Researcher: How does an antibody grip a surface where charged side chains lie among hydrophobic ones and exposed backbone? Polar groups need partners to replace the water they lose, while nonpolar groups need a close fit. That is the problem at this site on a bacterial heme-binding protein.

The target sequence is: MKTRPMLTLDDCRRISAAAEAEAKRNNWNVCIAILDDGGHLLHLARMDGASPANARIAVEKGRTAAESRRSSAVWEERIKAGRNSMLGMPGITPVQGGLPVIVEGICVGGVGVSGVQSHEDEQIAAAGIKVLG

The starting antibody Fv is: VH: QVQLVQSGAEVKKPGASVKVSCKASGYIYKHSLMNWMRQAPGQGLEWMGWISIASGRTTYADKFQGRVTFTLDTSISTAYMELSRLRSDDTAVYYCARKDSKLPVPGLVFDIWGQGTLVTVSS VL: DVVMTQSPLSLPVTLGQPASISCRSSQSLSEGIIPPALHWYLQKPGQSPQLLIYLVDTRASGVPDRFSGSGSGTDFTLKISRVEAEDVGVYYCMQSLDLRGTFGQGTKLEIK

Predicted complex (target, then binder):
């Protein structure tokens, strides 16, 4: 059997804290979800002032990124380019704001953010992931 | 905006070794891989292998196994490629390259490249 | 090892005309409907390579929309809808299955 890195709960807390700090610095209220490499929830933070719907949306963006090992924006761009069959894909939430966590070229999980514009959601996710390095 | 700056051109004789450095400036995502490629004059790109920034684990392309060694000096943010028992067909430009932390792509992808180091092997 | 074969190796093109570059792998890169790790690089004269397209069809930052990628399985294509003078250089496809990279031989694009 092969071994691989995996996110610990402590890693998730560090990612979540960094993502929340980025959101606070911009006066944004969001939900921040961290998923394992199989798309199962490890950690969720809902900032005060974030809409309740954004908790589930953040999880779904992060799950999409973790399971597909691709940014959720990739799927959104393909729909914009006219590949509408993507709308019927089970398990894909094709909205920017989910990023895979890549460690040494391997996807070990995903981070999903929801609560502001999609590119701002992604900015927050990226700020969280950077804490690992 | 990470920059990769490589050491200067080298001239070596057959049988010698060469050690090329690749220094990163700016933010370094430690969970990425530093890759090495080479390009002989008038030829295509050839992947030589990678070293993990975090752990120092290496993978070498089969062609170079046994002749190439990748190392790190993390205190000065520098990676090294050493190629031994040089032959005239090792004359090439050698590149280091890596992925930016912002590029959310699995596998090997290189959006940050060094400027290249010409190594000339001549008798 | 996976072998990547590009066609053509030399591509003279008239300014403003389309160009197409083919890349074939010796084994399938397919991950079903998920885009595989197949990337395109451009090396302009005297420069280091630059990432052009990643994951088959996603343009890298700053790459004009006249560049597009497509393909699946073993067959991948890079297209330029209207060639400009700045597009001159050598184009490489590259795969990275199992964290081991393989480049195609390169396609030299020139203005005729």
């Amino acid at each position: 059997m092969k071994t691989r890195p995996m996110l610990t709960l402590d890693d998730c807390r560090r990612i979540s804290a960094a993502a929340e700090a980025e959101a606070k610095r911009n006066n944004w209220n969001v939900c921040i979800a961290i998923l394992d490499d199989g798309g199962h929830l490890l950690h969720l933070a809902r900032m005060d002032g974030a809409s309740p719907a954004n908790a589930r949306i953040a999880v779904e963006k992060g799950r999409t990124a973790a399971e597909s090992r691709r940014s959720s924006a990739v799927w959104e761009e393909r729909i914009k380019a006219g590949r509408n069959s993507m709308l019927g894909m089970p398990g894909i939430t094709p909205v920017q704001g989910g990023l895979p966590v890549i460690v040494e070229g391997i996807c070990v999980g995903g981070v999903g953010v929801s609560g502001v514009q999609s590119h701002e959601d992604e900015q927050i996710a990226a700020a969280g992931i950077k804490v690992l390095g | 905006q990470v920059q990769l700056v490589q050491s200067g051109a080298e001239v070596k004789k057959p049988g010698a070794s060469v050690k090329v450095s690749c220094k990163a400036s700016g933010y370094i995502y430690k969970h990425s891989l530093m890759n090495w490629m080479r390009q002989a004059p008038g030829q295509g790109l050839e992947w030589m292998g990678w070293i993990s920034i975090a752990s120092g684990r290496t993978t070498y392309a089969d062609k170079f196994q046994g002749r190439v060694t990748f190392t790190l000096d993390t205190s000065i943010s520098t990676a090294y490629m050493e190629l031994s028992r040089l032959r005239s067909d090792d004359t090439a430009v050698y590149y280091c390259a890596r992925k930016d932390s912002k590029l959310p792509v699995p596998g090997l992808v290189f959006d940050i490249w060094g400027q290249g180091t010409l190594v000339t092997v001549s008798s | 090892d996976v072998v990547m074969t590009q066609s053509p190796l030399s591509l003279p093109v008239t300014l403003g005309q389309p160009a197409s570059i083919s890349c074939r792998s010796s084994q399938s890169l397919s991950e079903g409907i998920i885009p595989p790790a197949l990337h395109w690089y451009l090396q302009k004269p005297g420069q280091s390579p630059q990432l052009l397209i990643y994951l088959v069809d996603t343009r890298a930052s700053g790459v004009p929309d006249r560049f597009s990628g497509s393909g699946s399985g073993t067959d991948f294509t890079l297209k330029i809808s209207r060639v400009e003078a700045e597009d001159v250089g050598v184009y490489y496809c590259m795969q990275s299955l199992d964290l081991r990279g393989t480049f195609g031989q390169g396609t030299k694009l020139e203005i005729k």

Modeller: All the structures and outcomes here are computed predictions, so real binding may differ. Residues are numbered sequentially along each chain, not by an antibody scheme. Each variant is built on and compared with the baseline, meaning the best design so far.

Researcher: Take heavy-chain Lys102Glu + light-chain Ala37Pro. Which word fits its predicted binding, stronger or weaker?

Modeller: Stronger. Heavy-chain Lys102, in CDR-H3, has no lasting contact with the target, whereas glutamate forms a salt bridge with target Lys130. In CDR-L1, light-chain Ala37 grazes target Arg70 and the proline has no steady partner, though nearby light-chain Ile33 gains packing against target Ser68. Reversing a charge near a lysine may help, as may stiffening the light-chain loop, but this variant cannot separate the two. Both edits enter the baseline.

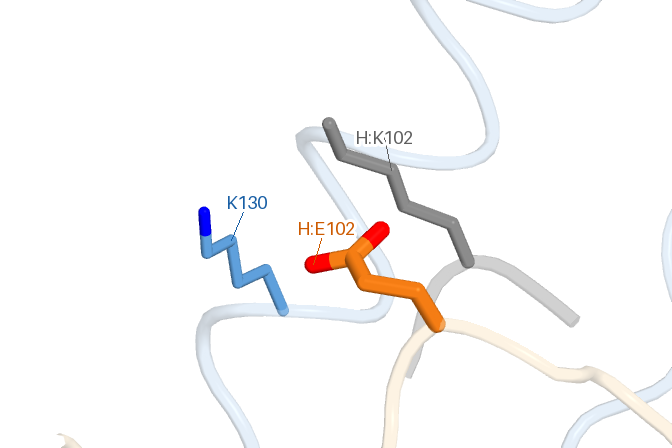
Heavy-chain Lys102Glu beside target Lys130, with the old side chain gray, the new one orange and the target blue. In every panel, a dashed line is a polar contact in that particular model; some don't hold up in repeat predictions, and the text doesn't count them.

Researcher: A colleague thinks heavy-chain Ser32Phe + Val105Tyr binds more poorly than the baseline. Is that so?

Modeller: Yes, predicted binding is far poorer. Heavy-chain Ser32 in CDR-H1 only brushes target Glu104, and heavy-chain Val105 in CDR-H3 only brushes target Ile102. With both replaced, the antibody cannot be placed reliably, so there are no new contacts to read. There may be too little room for an aromatic ring at one or both positions.

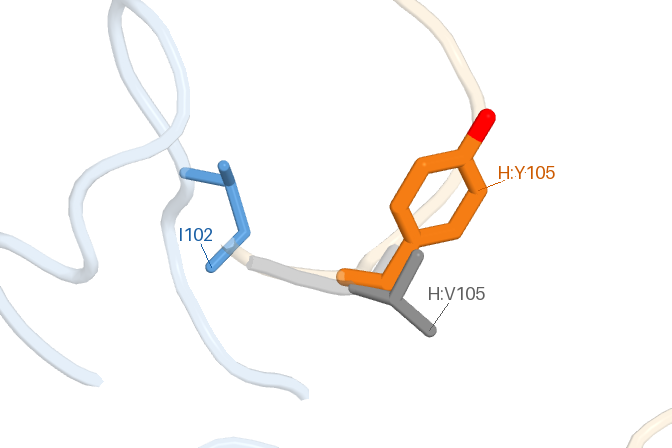
Heavy-chain Val105Tyr with target Ile102.

Researcher: Does heavy-chain Pro104Gly + light-chain Asp98Gly hold the target more tightly?

Modeller: Seemingly not; its modelled grip loosens greatly. Heavy-chain Pro104 in CDR-H3 rests against target Pro100, while glycine merely skims target Arg69, Pro100 and Ile102. In CDR-L3, light-chain Asp98 has a faint contact with target Lys2 that glycine lacks. Glycine offers no side chain to bury and makes loops more flexible, which could explain the loss, though either edit may be responsible.

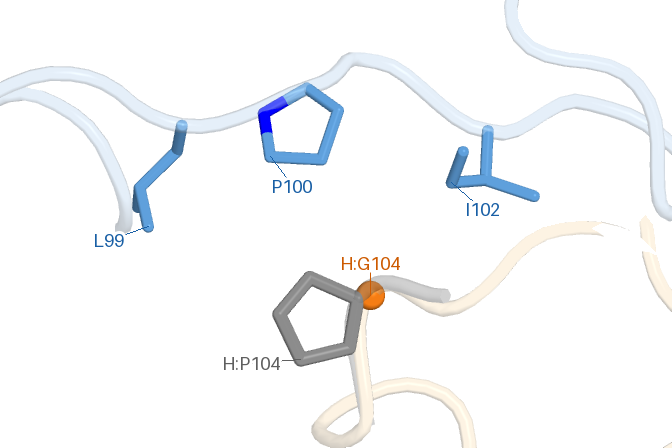
Heavy-chain Pro104Gly with target Leu99, Pro100 and Ile102.

Researcher: Is light-chain Thr58Ser likely to strengthen binding?

Modeller: No, it is predicted to be about neutral. This CDR-L2 threonine hardly reaches target Arg70. Serine, which keeps the hydroxyl and drops the methyl, makes a hydrogen bond to it. Such a bond may gain little over the ones both groups can make with water. The baseline keeps threonine.

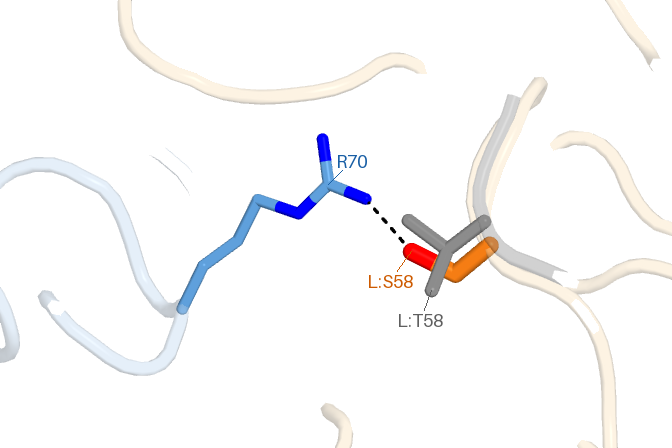
Light-chain Thr58Ser with target Arg70.

Researcher: Is heavy-chain Tyr27Trp + light-chain Ile34Leu worse at binding than the baseline?

Modeller: Yes, it is computed to be worse. Heavy-chain Tyr27 in CDR-H1 just reaches target Gly133, and the larger tryptophan lies against both target Lys130 and Gly133. In CDR-L1, light-chain Ile34 contacts target Arg69, but leucine meets target Ser68 instead, and light-chain Ile33 loses its own contact with that serine. The altered branching may disturb the loop's fit, although the tryptophan could also carry a cost. Neither edit is kept.

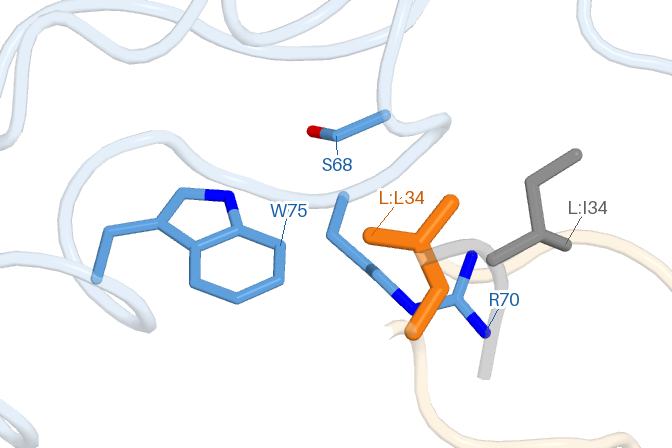
Light-chain Ile34Leu with target Ser68, Arg70 and Trp75, the old binder overlaid on the new pose.

Researcher: Does heavy-chain Glu102Gln hurt or help binding?

Modeller: Neither, according to the prediction. Glutamine is similar in size but uncharged, and it loses the salt bridge to target Lys130 without finding another steady contact. The bridge therefore seems dispensable. The earlier gain may owe more to removing the heavy-chain lysine, or to adding light-chain Pro37. Glutamate stays in the baseline.

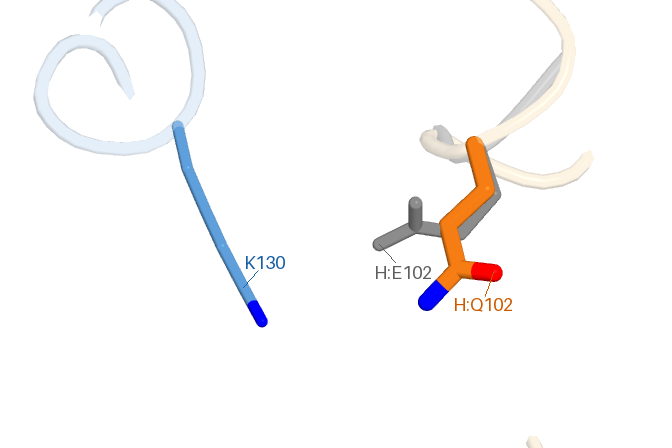
Heavy-chain Glu102Gln with target Lys130.

Researcher: For heavy-chain His31Gly, is binding expected to be stronger or weaker?

Modeller: Weaker. This CDR-H1 histidine packs against target Val103 and Leu132 and hydrogen-bonds to that leucine's backbone, while its own backbone bonds to the backbone of target Glu104. Glycine keeps only the bond between backbones. Heavy-chain Ser52 picks up packing against target Glu104, apparently too little to replace a ring that supplies both surface contact and a polar bond. Histidine stays.

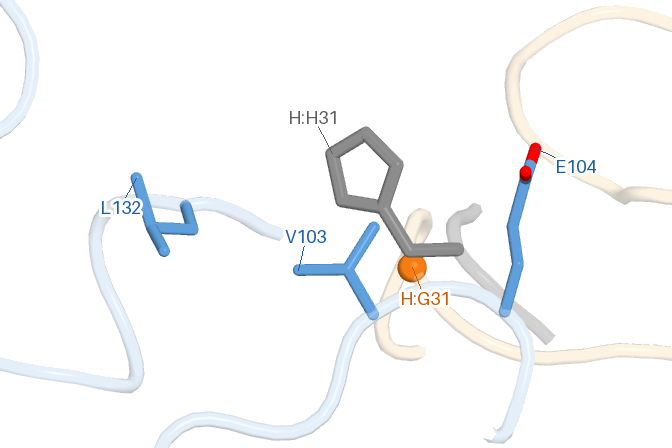
Heavy-chain His31Gly with target Val103, Glu104 and Leu132.

Researcher: My colleague expects poorer binding from heavy-chain Tyr29Ala + Ser55Pro + light-chain Ile34Trp + Asp57Glu. Does the prediction agree?

Modeller: Yes, and by a wide margin. In the baseline, heavy-chain Tyr29 in CDR-H1 hydrogen-bonds to the backbone of target Ile102 and covers target Leu132 and Gly133. Heavy-chain Ser55 in CDR-H2 grazes target Glu104, light-chain Ile34 leans on target Arg69, and light-chain Asp57 in CDR-L2 forms a salt bridge with target Arg78. The variant has no trustworthy bound arrangement and is dropped. Losing the tyrosine is a plausible cause, but the other edits also change shape or reach.

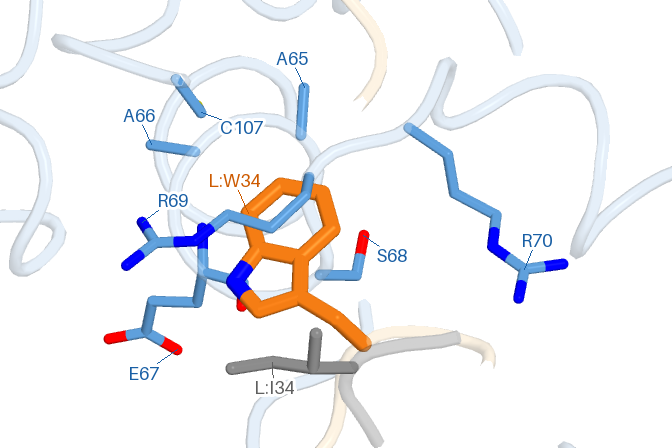
Light-chain Ile34Trp near target Glu67, Ser68, Arg69 and Arg70, the variant overlaid on the earlier design's pose.

Researcher: Does heavy-chain Ser52His give a tighter hold?

Modeller: Seemingly not; the predicted hold is far looser. This CDR-H2 serine hydrogen-bonds to target Glu104, and with histidine no convincing complex emerges. Histidine can donate hydrogen bonds too, so I infer that the trouble is size and geometry: a short hydroxyl fits beside the glutamate where a ring may not. Serine stays.

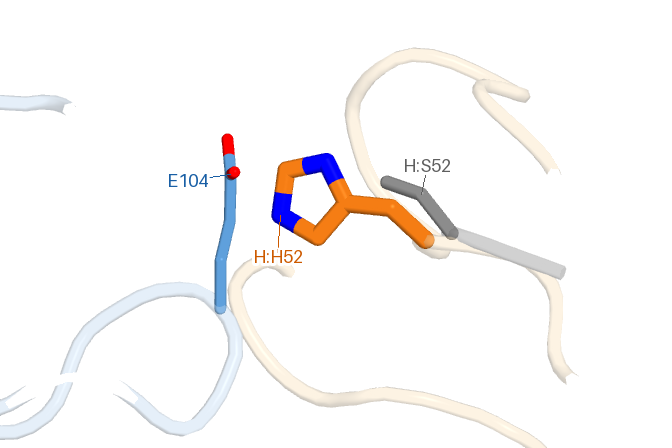
Heavy-chain Ser52His with target Glu104.

Researcher: Is heavy-chain Arg57Tyr + Pro104Lys likely to strengthen binding?

Modeller: No, it is expected to weaken it severely. Heavy-chain Arg57 in CDR-H2 forms a salt bridge with target Glu104, which neutral tyrosine cannot reproduce. Heavy-chain Pro104 sits against target Pro100, so lysine would bring a charge to a nonpolar contact. Either could be costly, but the variant's placement is too uncertain to tell. The baseline stands.

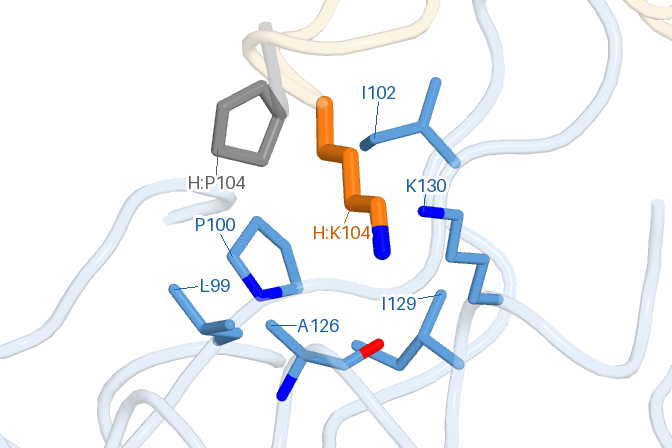
Heavy-chain Pro104Lys with target Leu99, Pro100, Ile102, Ala126, Ile129 and Lys130, the variant overlaid on the earlier design's pose.

Researcher: Is heavy-chain Tyr29Thr + Leu33Phe a worse binder than the baseline?

Modeller: Yes, far worse in the prediction. Both edits lie in CDR-H1. Threonine loses the tyrosine's bond to the backbone of target Ile102 and its packing on target Leu132 and Gly133, leaving only a light touch on the glycine. Phenylalanine contacts target Glu104 as leucine does. Elsewhere, heavy-chain Pro106 loses its packing on target Arg69, and light-chain Leu55 gains a backbone hydrogen bond to target Arg70. The missing tyrosine looks the likelier cause, though it is not isolated. Neither edit is kept.

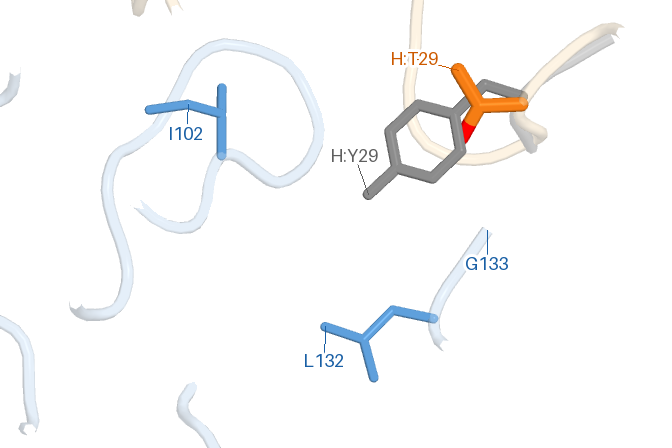
Heavy-chain Tyr29Thr with target Ile102, Leu132 and Gly133.

Researcher: Say whether heavy-chain Tyr27Phe + Ser55Phe + Arg57Lys + Glu102Met hurts or helps.

Modeller: It hurts predicted binding badly. Heavy-chain Tyr27 and Ser55 have only glancing contacts, with target Gly133 and Glu104 respectively, while heavy-chain Arg57 and Glu102 form salt bridges with target Glu104 and Lys130. The variant yields no dependable interface. Since glutamine is tolerated at heavy-chain position 102, losing that bridge is unlikely to be the whole explanation. Added bulk near target Glu104, or lysine's shorter reach compared with arginine, may matter more. The baseline is unchanged.

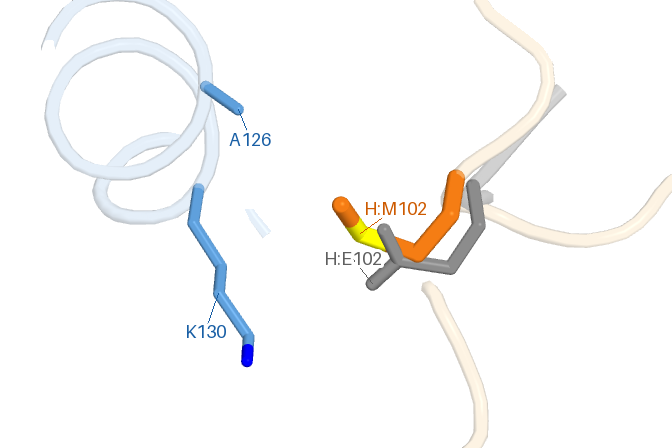
Heavy-chain Glu102Met with target Ala126 and Lys130.

Researcher: Stronger or weaker for heavy-chain Leu33Tyr + light-chain Ile34Leu + Pro35Tyr + Leu55Val?

Modeller: Much weaker, as modelled. Heavy-chain Leu33 lies against target Glu104. Light-chain Ile34 and Pro35 lie against target Arg69 and Arg70 respectively, and light-chain Leu55 brushes the latter. The variant cannot be positioned with confidence, so its contacts offer no explanation. The tyrosines may crowd these charged residues, and removing proline may reshape CDR-L1. None of these edits is kept.

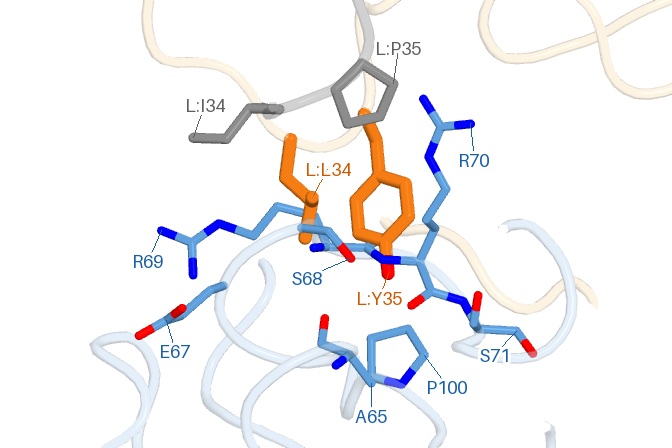
Light-chain Ile34Leu + Pro35Tyr near target Glu67, Ser68, Arg69 and Arg70, the variant overlaid on the earlier design's pose.

Researcher: My colleague thinks heavy-chain Pro104Phe binds more poorly than the baseline. Is that true?

Modeller: No, it is predicted to bind more strongly. Where proline packs against target Pro100, phenylalanine spreads across target Leu99, Pro100, Ala126 and Ile129, a hydrophobic patch formed by a strand and a helix. Burying more of that patch probably explains the gain. This also fits the losses with glycine and lysine here, although each of those comes with another edit. Phenylalanine joins the baseline.

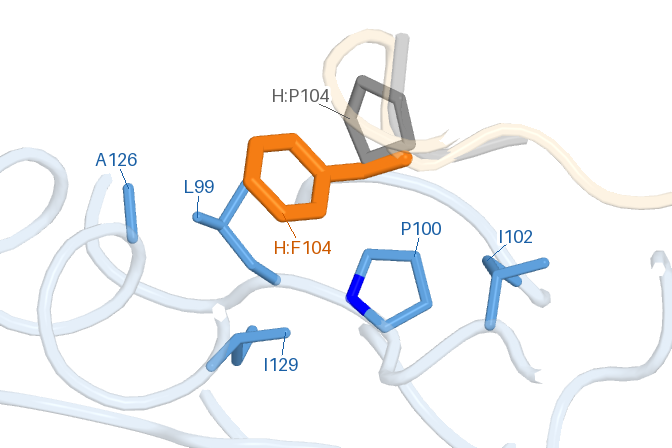
Heavy-chain Pro104Phe with target Leu99, Pro100, Ile102, Ala126 and Ile129.

Researcher: Does heavy-chain Phe110Leu + light-chain Val56Ala + Thr58Ser + Ser96Asp hold on more tightly?

Modeller: Seemingly yes; computed binding improves. Heavy-chain position 110 in CDR-H3 and light-chain positions 56 in CDR-L2 and 96 in CDR-L3 have no persistent target contact before or after. In this baseline light-chain Thr58 already hydrogen-bonds to target Arg70, and serine does likewise. Heavy-chain Ser52 gains packing against target Glu104, but the contacts do not clearly explain the improvement. The loops may settle differently. All four edits are carried forward, with none singled out.

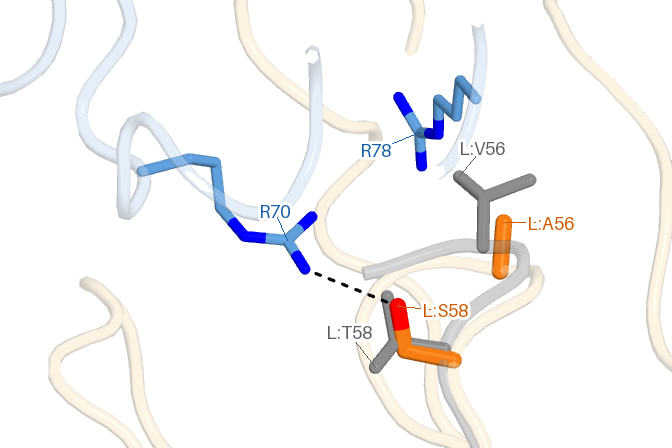
Light-chain Thr58Ser + Val56Ala with target Arg70 and Arg78.

Researcher: Which design comes out best overall?

Modeller: The one carrying heavy-chain Lys102Glu + Pro104Phe + Phe110Leu and light-chain Ala37Pro + Val56Ala + Thr58Ser + Ser96Asp. It is predicted to bind far better than the starting design, and its interface is modelled with confidence.

Its sequence is: VH: QVQLVQSGAEVKKPGASVKVSCKASGYIYKHSLMNWMRQAPGQGLEWMGWISIASGRTTYADKFQGRVTFTLDTSISTAYMELSRLRSDDTAVYYCARKDSELFVPGLVLDIWGQGTLVTVSS VL: DVVMTQSPLSLPVTLGQPASISCRSSQSLSEGIIPPPLHWYLQKPGQSPQLLIYLADSRASGVPDRFSGSGSGTDFTLKISRVEAEDVGVYYCMQDLDLRGTFGQGTKLEIK

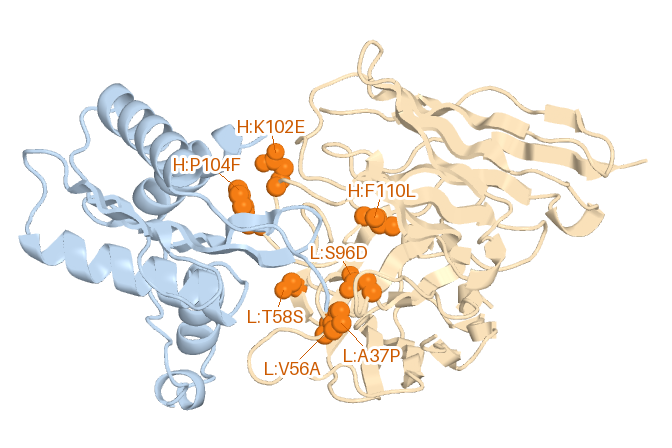
The whole final complex, with the target pale blue, the binder pale orange and side chains that differ from the start as orange spheres.

Researcher: What does this target want from a binder?

Modeller: The predictions favor a large hydrophobic side chain, here phenylalanine, at heavy-chain position 104, covering target Leu99, Pro100, Ala126 and Ile129. They favor rings that both pack and hydrogen-bond to target backbone, as heavy-chain Tyr29 and His31 do. Around target Glu104, they favor a small hydroxyl at heavy-chain Ser52, a positive partner at heavy-chain Arg57 and aliphatic packing from heavy-chain Leu33. Single edits support the choices at heavy-chain positions 31, 52 and 104; the others rest on contacts and combined edits.

More tentatively, they favor keeping nonpolar light-chain Ile33, Ile34 and Pro35 along target Ser68, Arg69 and Arg70, with acidic light-chain Asp57 facing target Arg78. They argue against crowding target Glu104, stripping the rings from heavy-chain Tyr29 and His31, or offering the hydrophobic patch a glycine or a lysine. An extra polar contact is not enough by itself: gaining the hydrogen bond to target Arg70, like losing the salt bridge to target Lys130, leaves predicted binding about the same.